# Side-chain changes in a minibinder against a cyanobacterial VapC toxin

The target was a VapC family toxin from a type II toxin-antitoxin system of Cyanophyceae, and the sequence used may represent one domain of it. Its binding site was an extended, largely hydrophobic surface of helices, strands and loops. The structures and binding outcomes described here were all computed, and none was measured.

Target sequence: MVIHPTFTNDAEKAKLIEMTKDAIVVAPASIDWEVGNAFSAMLKRSRIDLQQAIEAIEVYQEIPLEIVEIDLKEAVRLAAKFNIYAYDAYILQCAIEHRLPLISLDKNLVEIAKREGIQVIEVEPS

Starting binder, 74 residues: GLTLEEVKERLREAVERLAEERGPDSMVAVELLAWEDEDGRVYEGSFFLMVRPKDFDRVLEIIDAFAEILRRRR

Folding the sequences together gives this model.
Amino acid sequence: MVIHPTFTNDAEKAKLIEMTKDAIVVAPASIDWEVGNAFSAMLKRSRIDLQQAIEAIEVYQEIPLEIVEIDLKEAVRLAAKFNIYAYDAYILQCAIEHRLPLISLDKNLVEIAKREGIQVIEVEPS
Amino acid sequence: GLTLEEVKERLREAVERLAEERGPDSMVAVELLAWEDEDGRVYEGSFFLMVRPKDFDRVLEIIDAFAEILRRRR
Repeated sequence: MVIHPTFTNDAEKAKLIEMTKDAIVVAPASIDWEVGNAFSAMLKRSRIDLQQAIEAIEVYQEIPLEIVEIDLKEAVRLAAKFNIYAYDAYILQCAIEHRLPLISLDKNLVEIAKREGIQVIEVEPS
Repeated sequence: GLTLEEVKERLREAVERLAEERGPDSMVAVELLAWEDEDGRVYEGSFFLMVRPKDFDRVLEIIDAFAEILRRRR
């Protein structure tokens, strides 16, 4: 399912609200792969052992997640435009499609978000 | 850098400002990047979550659970 970047139809907005209203966290479909990638990186660097990773994954799996879709073609267009990898482009596209503000400590992602008209909530006071 | 507690506090403040501006039922995309403490342990990874401001304290509880698990077997 592809969610258009603009909600110009009340029925489309109402459907999205209904899909997410009981979840405490919403994430793009790539979330499992990003979680797995993060733990595998920590394992390769010996920052954690396997038991720690498994326990953390079990906590993650208890999170009531609602998965939202993004327009893959639009995400790839963003990746090409800003020369960024797909996972950053997915986040930006998700923020655009769902009209979400972005909170991030990643300076490059924040700069791109501002250029794309995404509201950025400042984390550092200066 | 920042300790995990400093990151959590800055995120909480930003989410509270968002709740004041757009209401507690709005959604915000949050990147979680946590740096390790003075022991040199570095949490390297990011998760992008979309959360309602009113639910963010529960997200912080989950983050604390992760950190506790990841610290126990250093």

In the starting model, the binder's first helix lay against target Ile103, Ile121 and Val123. Its first strand paired with the target backbone at Pro101 and Ile103, and its fourth strand at Val26. Its second helix covered target Ala56, Val59, Tyr60 and Ile63. Each round made one change to the working design, the best sequence up to that point, and was compared with it.

## Round 1: aspartate in place of Arg52

With aspartate in place of Arg52, the binder was predicted to bind less well. The arginine, in a binder loop, had only grazed target Ala23 and Ile24, and the variant could not be placed reliably on the target. Such light contact did not explain the loss, although the charge reversal may have mattered.

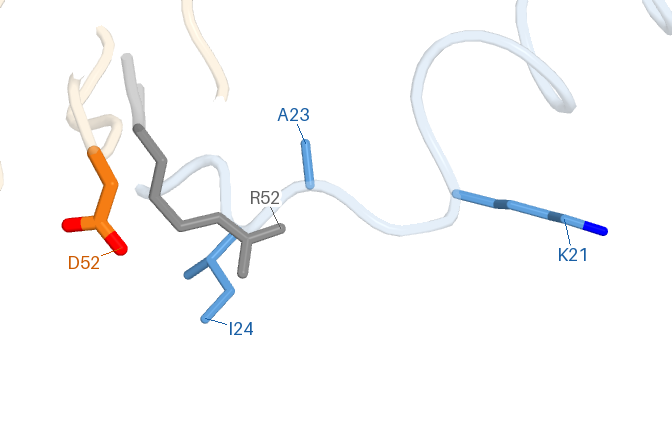
Aspartate in place of Arg52 near target Lys21, Ala23 and Ile24, with the old side chain gray, the new one orange and target residues blue. Only one of the repeated predictions is pictured each time, with dashes for its possible hydrogen bonds; only those that persist from model to model count as bonds in the text.

## Round 2: alanine in place of Leu33

Predicted affinity slipped with alanine in place of Leu33. This loop leucine had made no consistent contact with the target, yet the alanine variant had no dependable bound model. The contacts offered no explanation, and an effect on the binder's own loop was one possibility.

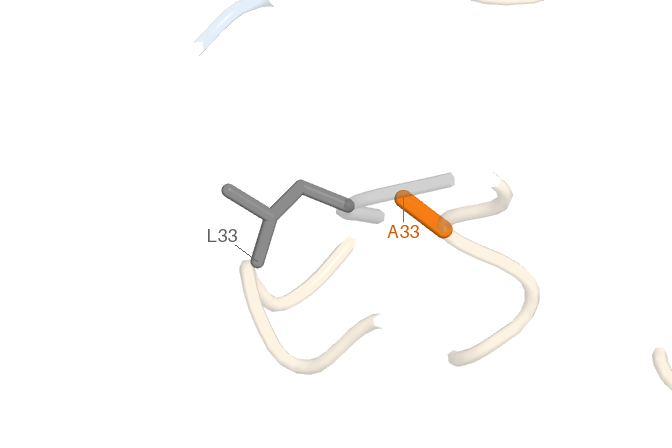
Alanine in place of Leu33, with no target residue close enough to draw.

## Round 3: arginine in place of Glu31

Arginine in place of Glu31 was expected to come out behind the working design. From the binder's first strand, the glutamate had paired its backbone with target Ile103 and had hydrogen bonded to and packed against target Ser104. The variant's placement was uncertain. A longer, positive side chain probably fitted poorly beside the paired backbones.

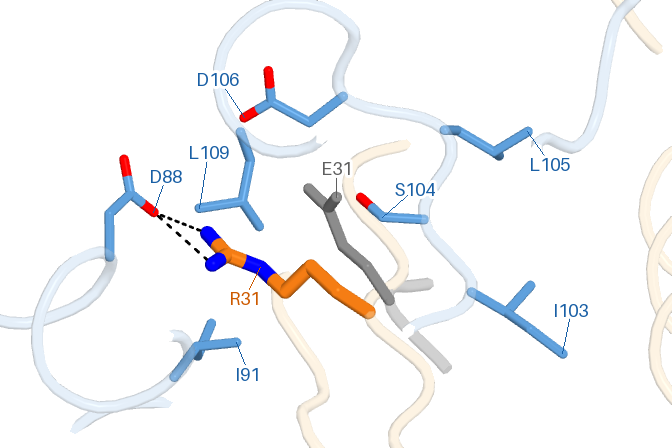
Arginine in place of Glu31, with target Asp88, Ile103, Ser104 and Asp106.

## Round 4: arginine in place of Ala65

The form with arginine in place of Ala65 was modelled to grip the target more tightly. The alanine, on the binder's second helix, had scarcely reached target Val59. Arginine packed against that valine and formed a salt bridge with target Glu62, so its long aliphatic stem and charged tip both appeared useful. Elsewhere, binder Glu36 gained a backbone hydrogen bond to target Arg47. This variant became the working design.

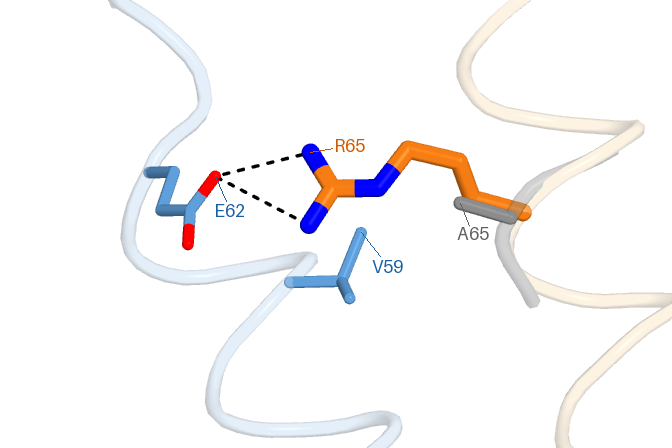
Arginine in place of Ala65, with target Val59 and Glu62.

## Round 5: glutamine in place of Arg22

With glutamine in place of Arg22, predicted binding was about the same. The arginine, on the first helix, had packed on target Pro101 and hydrogen bonded to target Gln119. Glutamine gave up the packing, kept the bond and added another to target Lys13, suggesting that a neutral polar group sufficed. The change was not kept.

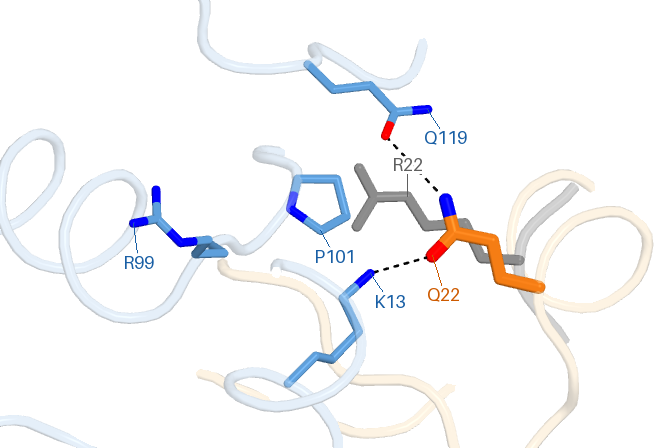
Glutamine in place of Arg22, with target Lys13, Pro101 and Gln119.

## Round 6: tryptophan in place of Ile69

Computed affinity fell sharply with tryptophan in place of Ile69. The isoleucine, on the second helix, had packed against target Gln52, Glu55 and Ala56, with a backbone hydrogen bond to that glutamine. No credible complex emerged for the variant. The large indole ring was probably too bulky for the space between the helices.

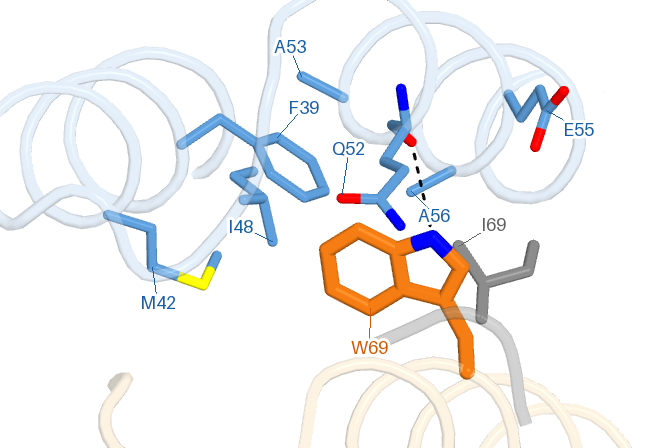
Tryptophan in place of Ile69, with target Gln52, Glu55 and Ala56.

## Round 7: glutamate in place of Arg52

If tested, glutamate in place of Arg52 should trail the working design, according to the prediction. By this stage the binder's arginine hydrogen bonded to the backbone of target Thr20 and Ala23 and packed on target Lys21. Like the aspartate variant, this one had no well-defined bound position. Neither acid can donate hydrogen bonds to backbone carbonyls as arginine can, and negative charge was probably unwelcome here.

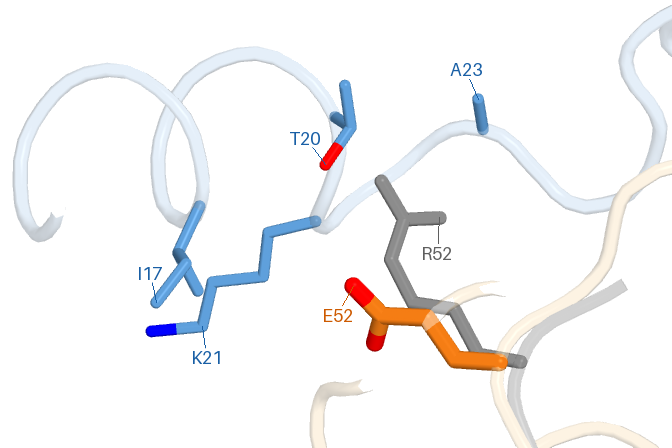
Glutamate in place of Arg52, with target Thr20, Lys21 and Ala23.

## Round 8: leucine in place of Asp55

The form with leucine in place of Asp55 was predicted to hold the target less tightly. The aspartate, on the second helix, had packed on target Ile24. Leucine might seem a natural partner for isoleucine, but the variant did not dock convincingly. The contact did not explain this, and the aspartate may have had a structural role within the binder.

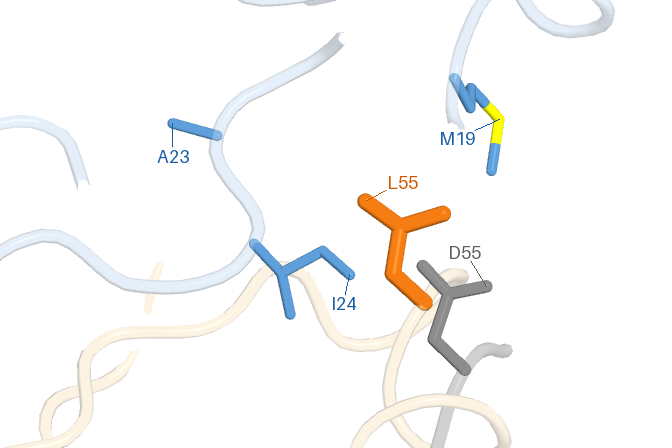
Leucine in place of Asp55, with target Met19, Ala23 and Ile24.

## Round 9: proline in place of Arg74

With proline in place of Arg74, the binder was expected to bind about equally well. The C-terminal arginine had only brushed target Asp49, whereas proline packed against it. Binder Arg52 meanwhile lost its contacts with target Thr20 and Lys21. The chain end appeared tolerant, and arginine was retained.

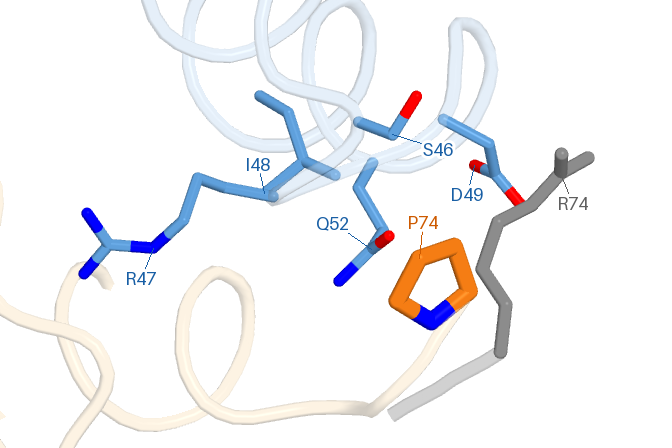
Proline in place of Arg74, with target Arg47, Ile48 and Asp49.

## Round 10: histidine in place of Arg74

Predicted affinity was preserved with histidine in place of Arg74. Like proline, histidine turned a glancing contact with target Asp49 into packing. The similar results for such different side chains suggested that this position contributed little, and the working design was unchanged.

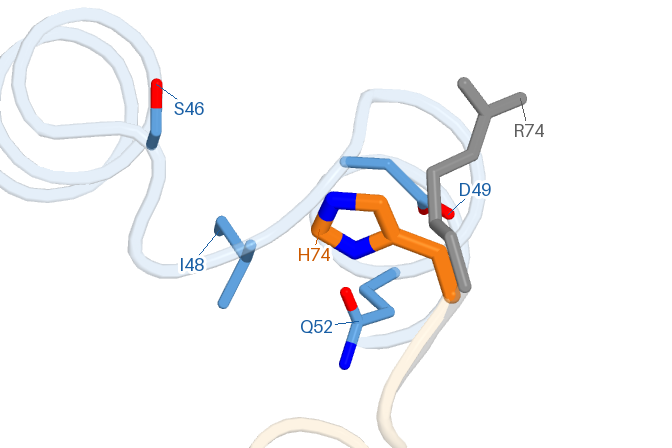
Histidine in place of Arg74, with target Ile48, Asp49 and Gln52.

## Round 11: lysine in place of Arg10

Lysine in place of Arg10 was computed to be roughly level with the working design. Both residues packed on target Val123 from the first helix, presumably through the aliphatic stem they share. Arginine was kept.

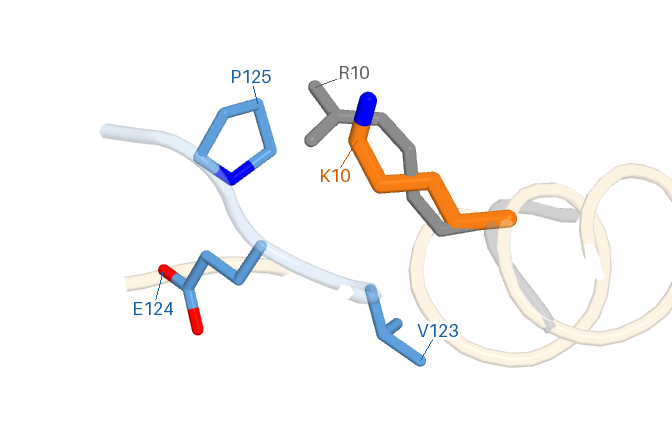
Lysine in place of Arg10, with target Val123, Glu124 and Pro125.

## Round 12: asparagine in place of Phe48

The form with asparagine in place of Phe48 had a weaker predicted grip. The phenylalanine, on the fourth strand, had packed against target Ile91, Leu102, Ser104 and Leu109. Of these, asparagine kept only Ile91, while hydrogen bonding to target Glu34 and the backbone of target Tyr87. The new polar contacts apparently did not make up for removing an aromatic ring from a hydrophobic pocket.

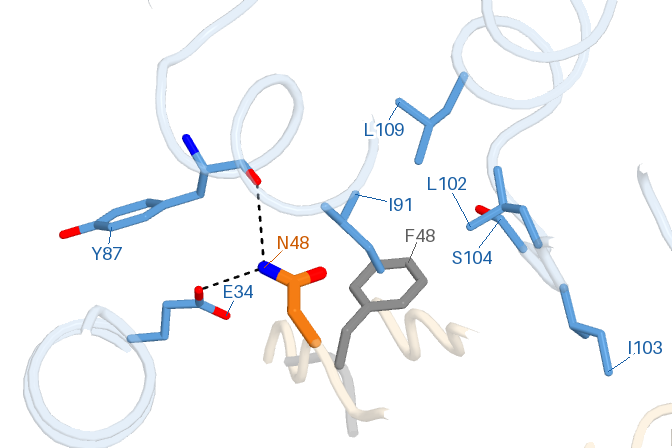
Asparagine in place of Phe48, with target Glu34, Tyr87, Ile91, Leu102 and Leu109.

## Round 13: leucine in place of Ile69

With leucine in place of Ile69, modelled binding was worse. Leucine kept the backbone hydrogen bond to target Gln52 and the packing on target Glu55 and Ala56, but its packing shifted from Gln52 to target Val59. Since both an isomer and the larger tryptophan fared worse, the position appeared sensitive to shape as well as size.

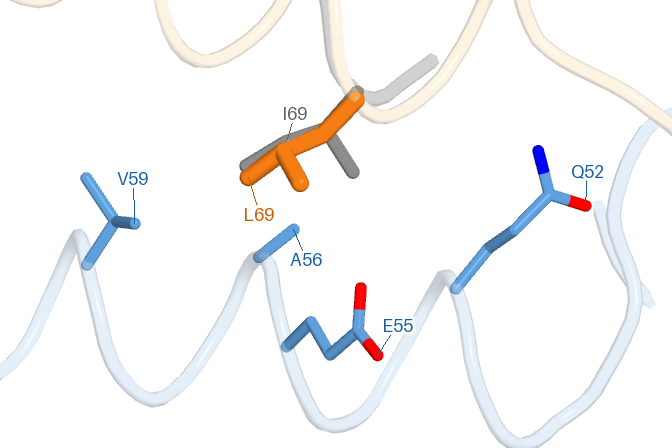
Leucine in place of Ile69, with target Gln52, Glu55, Ala56 and Val59.

## Round 14: tryptophan in place of Glu36

Computed affinity held roughly steady with tryptophan in place of Glu36. The glutamate, on the second strand, had made a backbone hydrogen bond to target Arg47, which tryptophan merely skimmed. The ring found no surface to pack against, and the lost bond seemed dispensable. The change was not adopted.

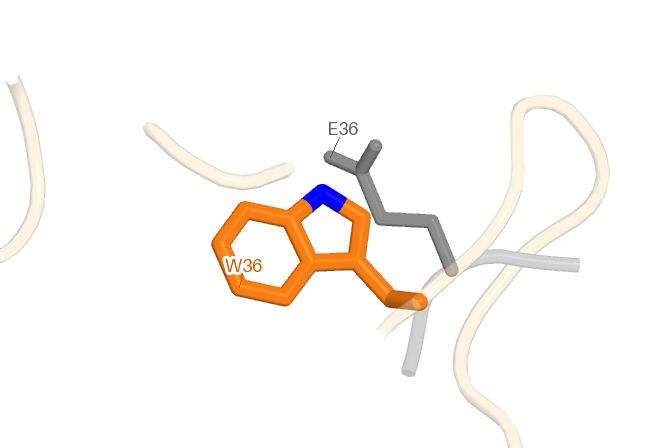
Tryptophan in place of Glu36, with the old binder overlaid on the new pose and no target residue near enough to draw.

## Round 15: proline in place of Leu33

Proline in place of Leu33 was expected to come out ahead of the working design. The leucine now made faint contact with target Met42, whereas proline packed on target Leu105, a contact that binder Val7 lost. Binder Val15 also reached target Ile103, and binder Glu44 formed a salt bridge with target Arg45. Because alanine had fared worse, smaller size alone was an unlikely cause, and the rigid ring may have set the loop in a favorable shape. The change was carried forward.

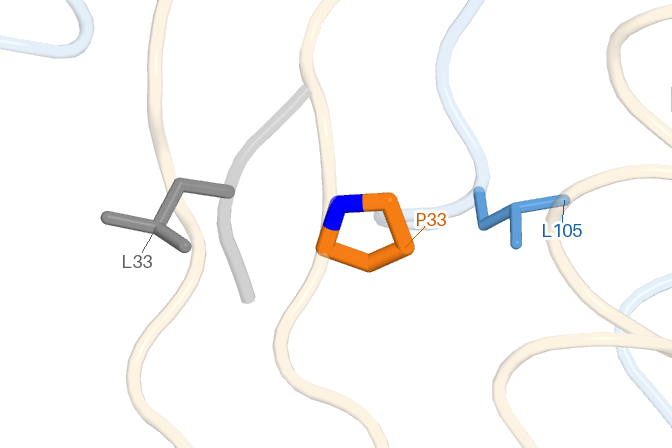
Proline in place of Leu33 beside target Leu105, with the old binder overlaid on the new pose.

## Round 16: leucine in place of Met27

The form with leucine in place of Met27 was predicted to grip about as tightly. The methionine, in the loop before the first strand, had packed on target Leu100, while leucine packed on target Leu16 and Val26. One hydrophobic contact seemed as good as another here, and methionine stayed.

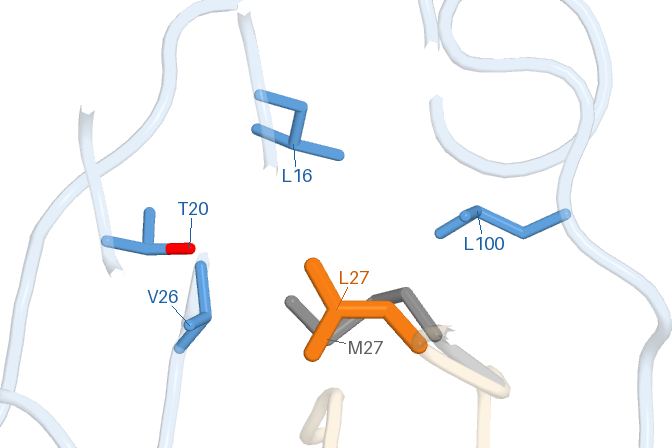
Leucine in place of Met27, with target Leu16, Val26 and Leu100.

## Round 17: serine in place of Glu21

With serine in place of Glu21, the binder was modelled to bind much as before. The glutamate, on the first helix, had hydrogen bonded to target Gln119, and the shorter serine made no lasting contact. That bond probably added little, as is common where water can compete. The change was not kept.

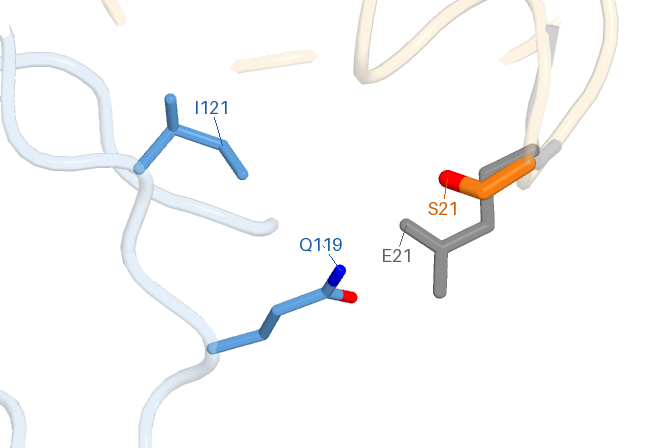
Serine in place of Glu21, with target Gln119 and Ile121.

## Round 18: valine in place of Ala29

Predicted affinity climbed steeply with valine in place of Ala29. The alanine, on the first strand, had paired its backbone with target Pro101 and Ile103 and packed on target Leu102. Valine kept these contacts and also reached target Ala95 and Leu100. Its branched side chain, well suited to a strand, probably filled hydrophobic space that alanine had left empty. This variant became the working design.

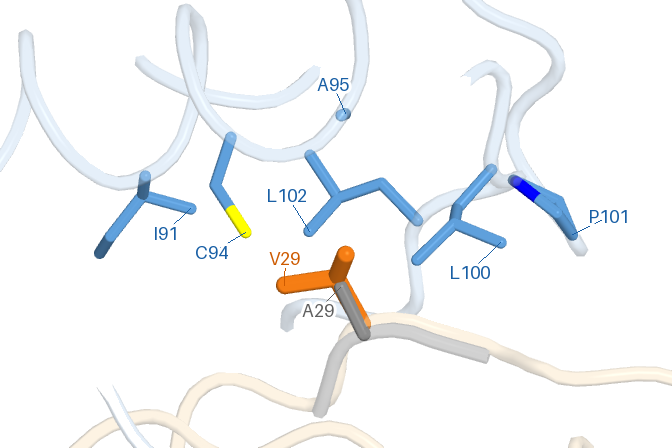
Valine in place of Ala29, with target Ala95, Leu100, Pro101 and Leu102.

## The resulting design

The best design carried valine in place of Ala29, proline in place of Leu33 and arginine in place of Ala65. It was predicted to bind far better than the starting sequence, with a confidently modelled interface.

Final sequence: GLTLEEVKERLREAVERLAEERGPDSMVVVELPAWEDEDGRVYEGSFFLMVRPKDFDRVLEIIDRFAEILRRRR

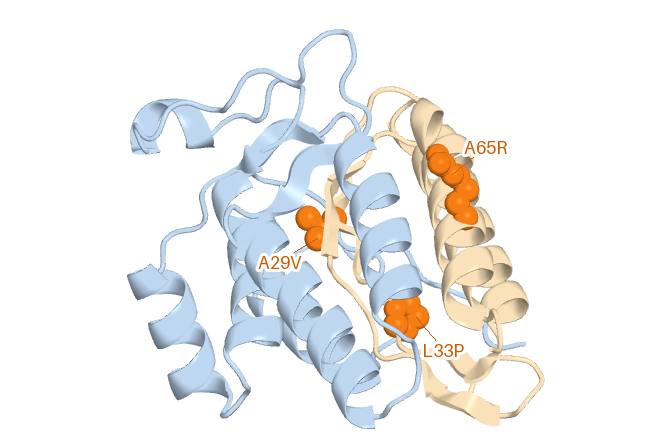
The final complex, with the target pale blue, the binder pale orange and the side chains that differ from the start as orange spheres.

## What the predictions favored against this target

The predictions favored close hydrophobic packing around paired backbones. Binder Val29 and Glu31 paired with target Pro101 and Ile103, with the valine fitting against target Ala95, Leu100 and Leu102. Binder position 48 favored phenylalanine over a small polar residue, its ring finally lying among target Tyr87, Tyr90, Ile91 and Cys94. Proline suited binder position 33, beside target Leu105. On the second helix, position 69 favored isoleucine, and position 65 favored a long, positive side chain reaching target Val59 and Glu62. Binder Met50, paired with target Val26, and binder Phe66 and Leu70 also packed extensively, although they were never varied.

The binder changes to avoid, as computed, were acids at position 52, arginine at 31, alanine at 33, asparagine at 48, leucine at 55, and leucine or especially tryptophan at 69. Binder positions 10, 21, 22, 27, 36 and 74 tolerated the replacements tried, with no clear predicted gain.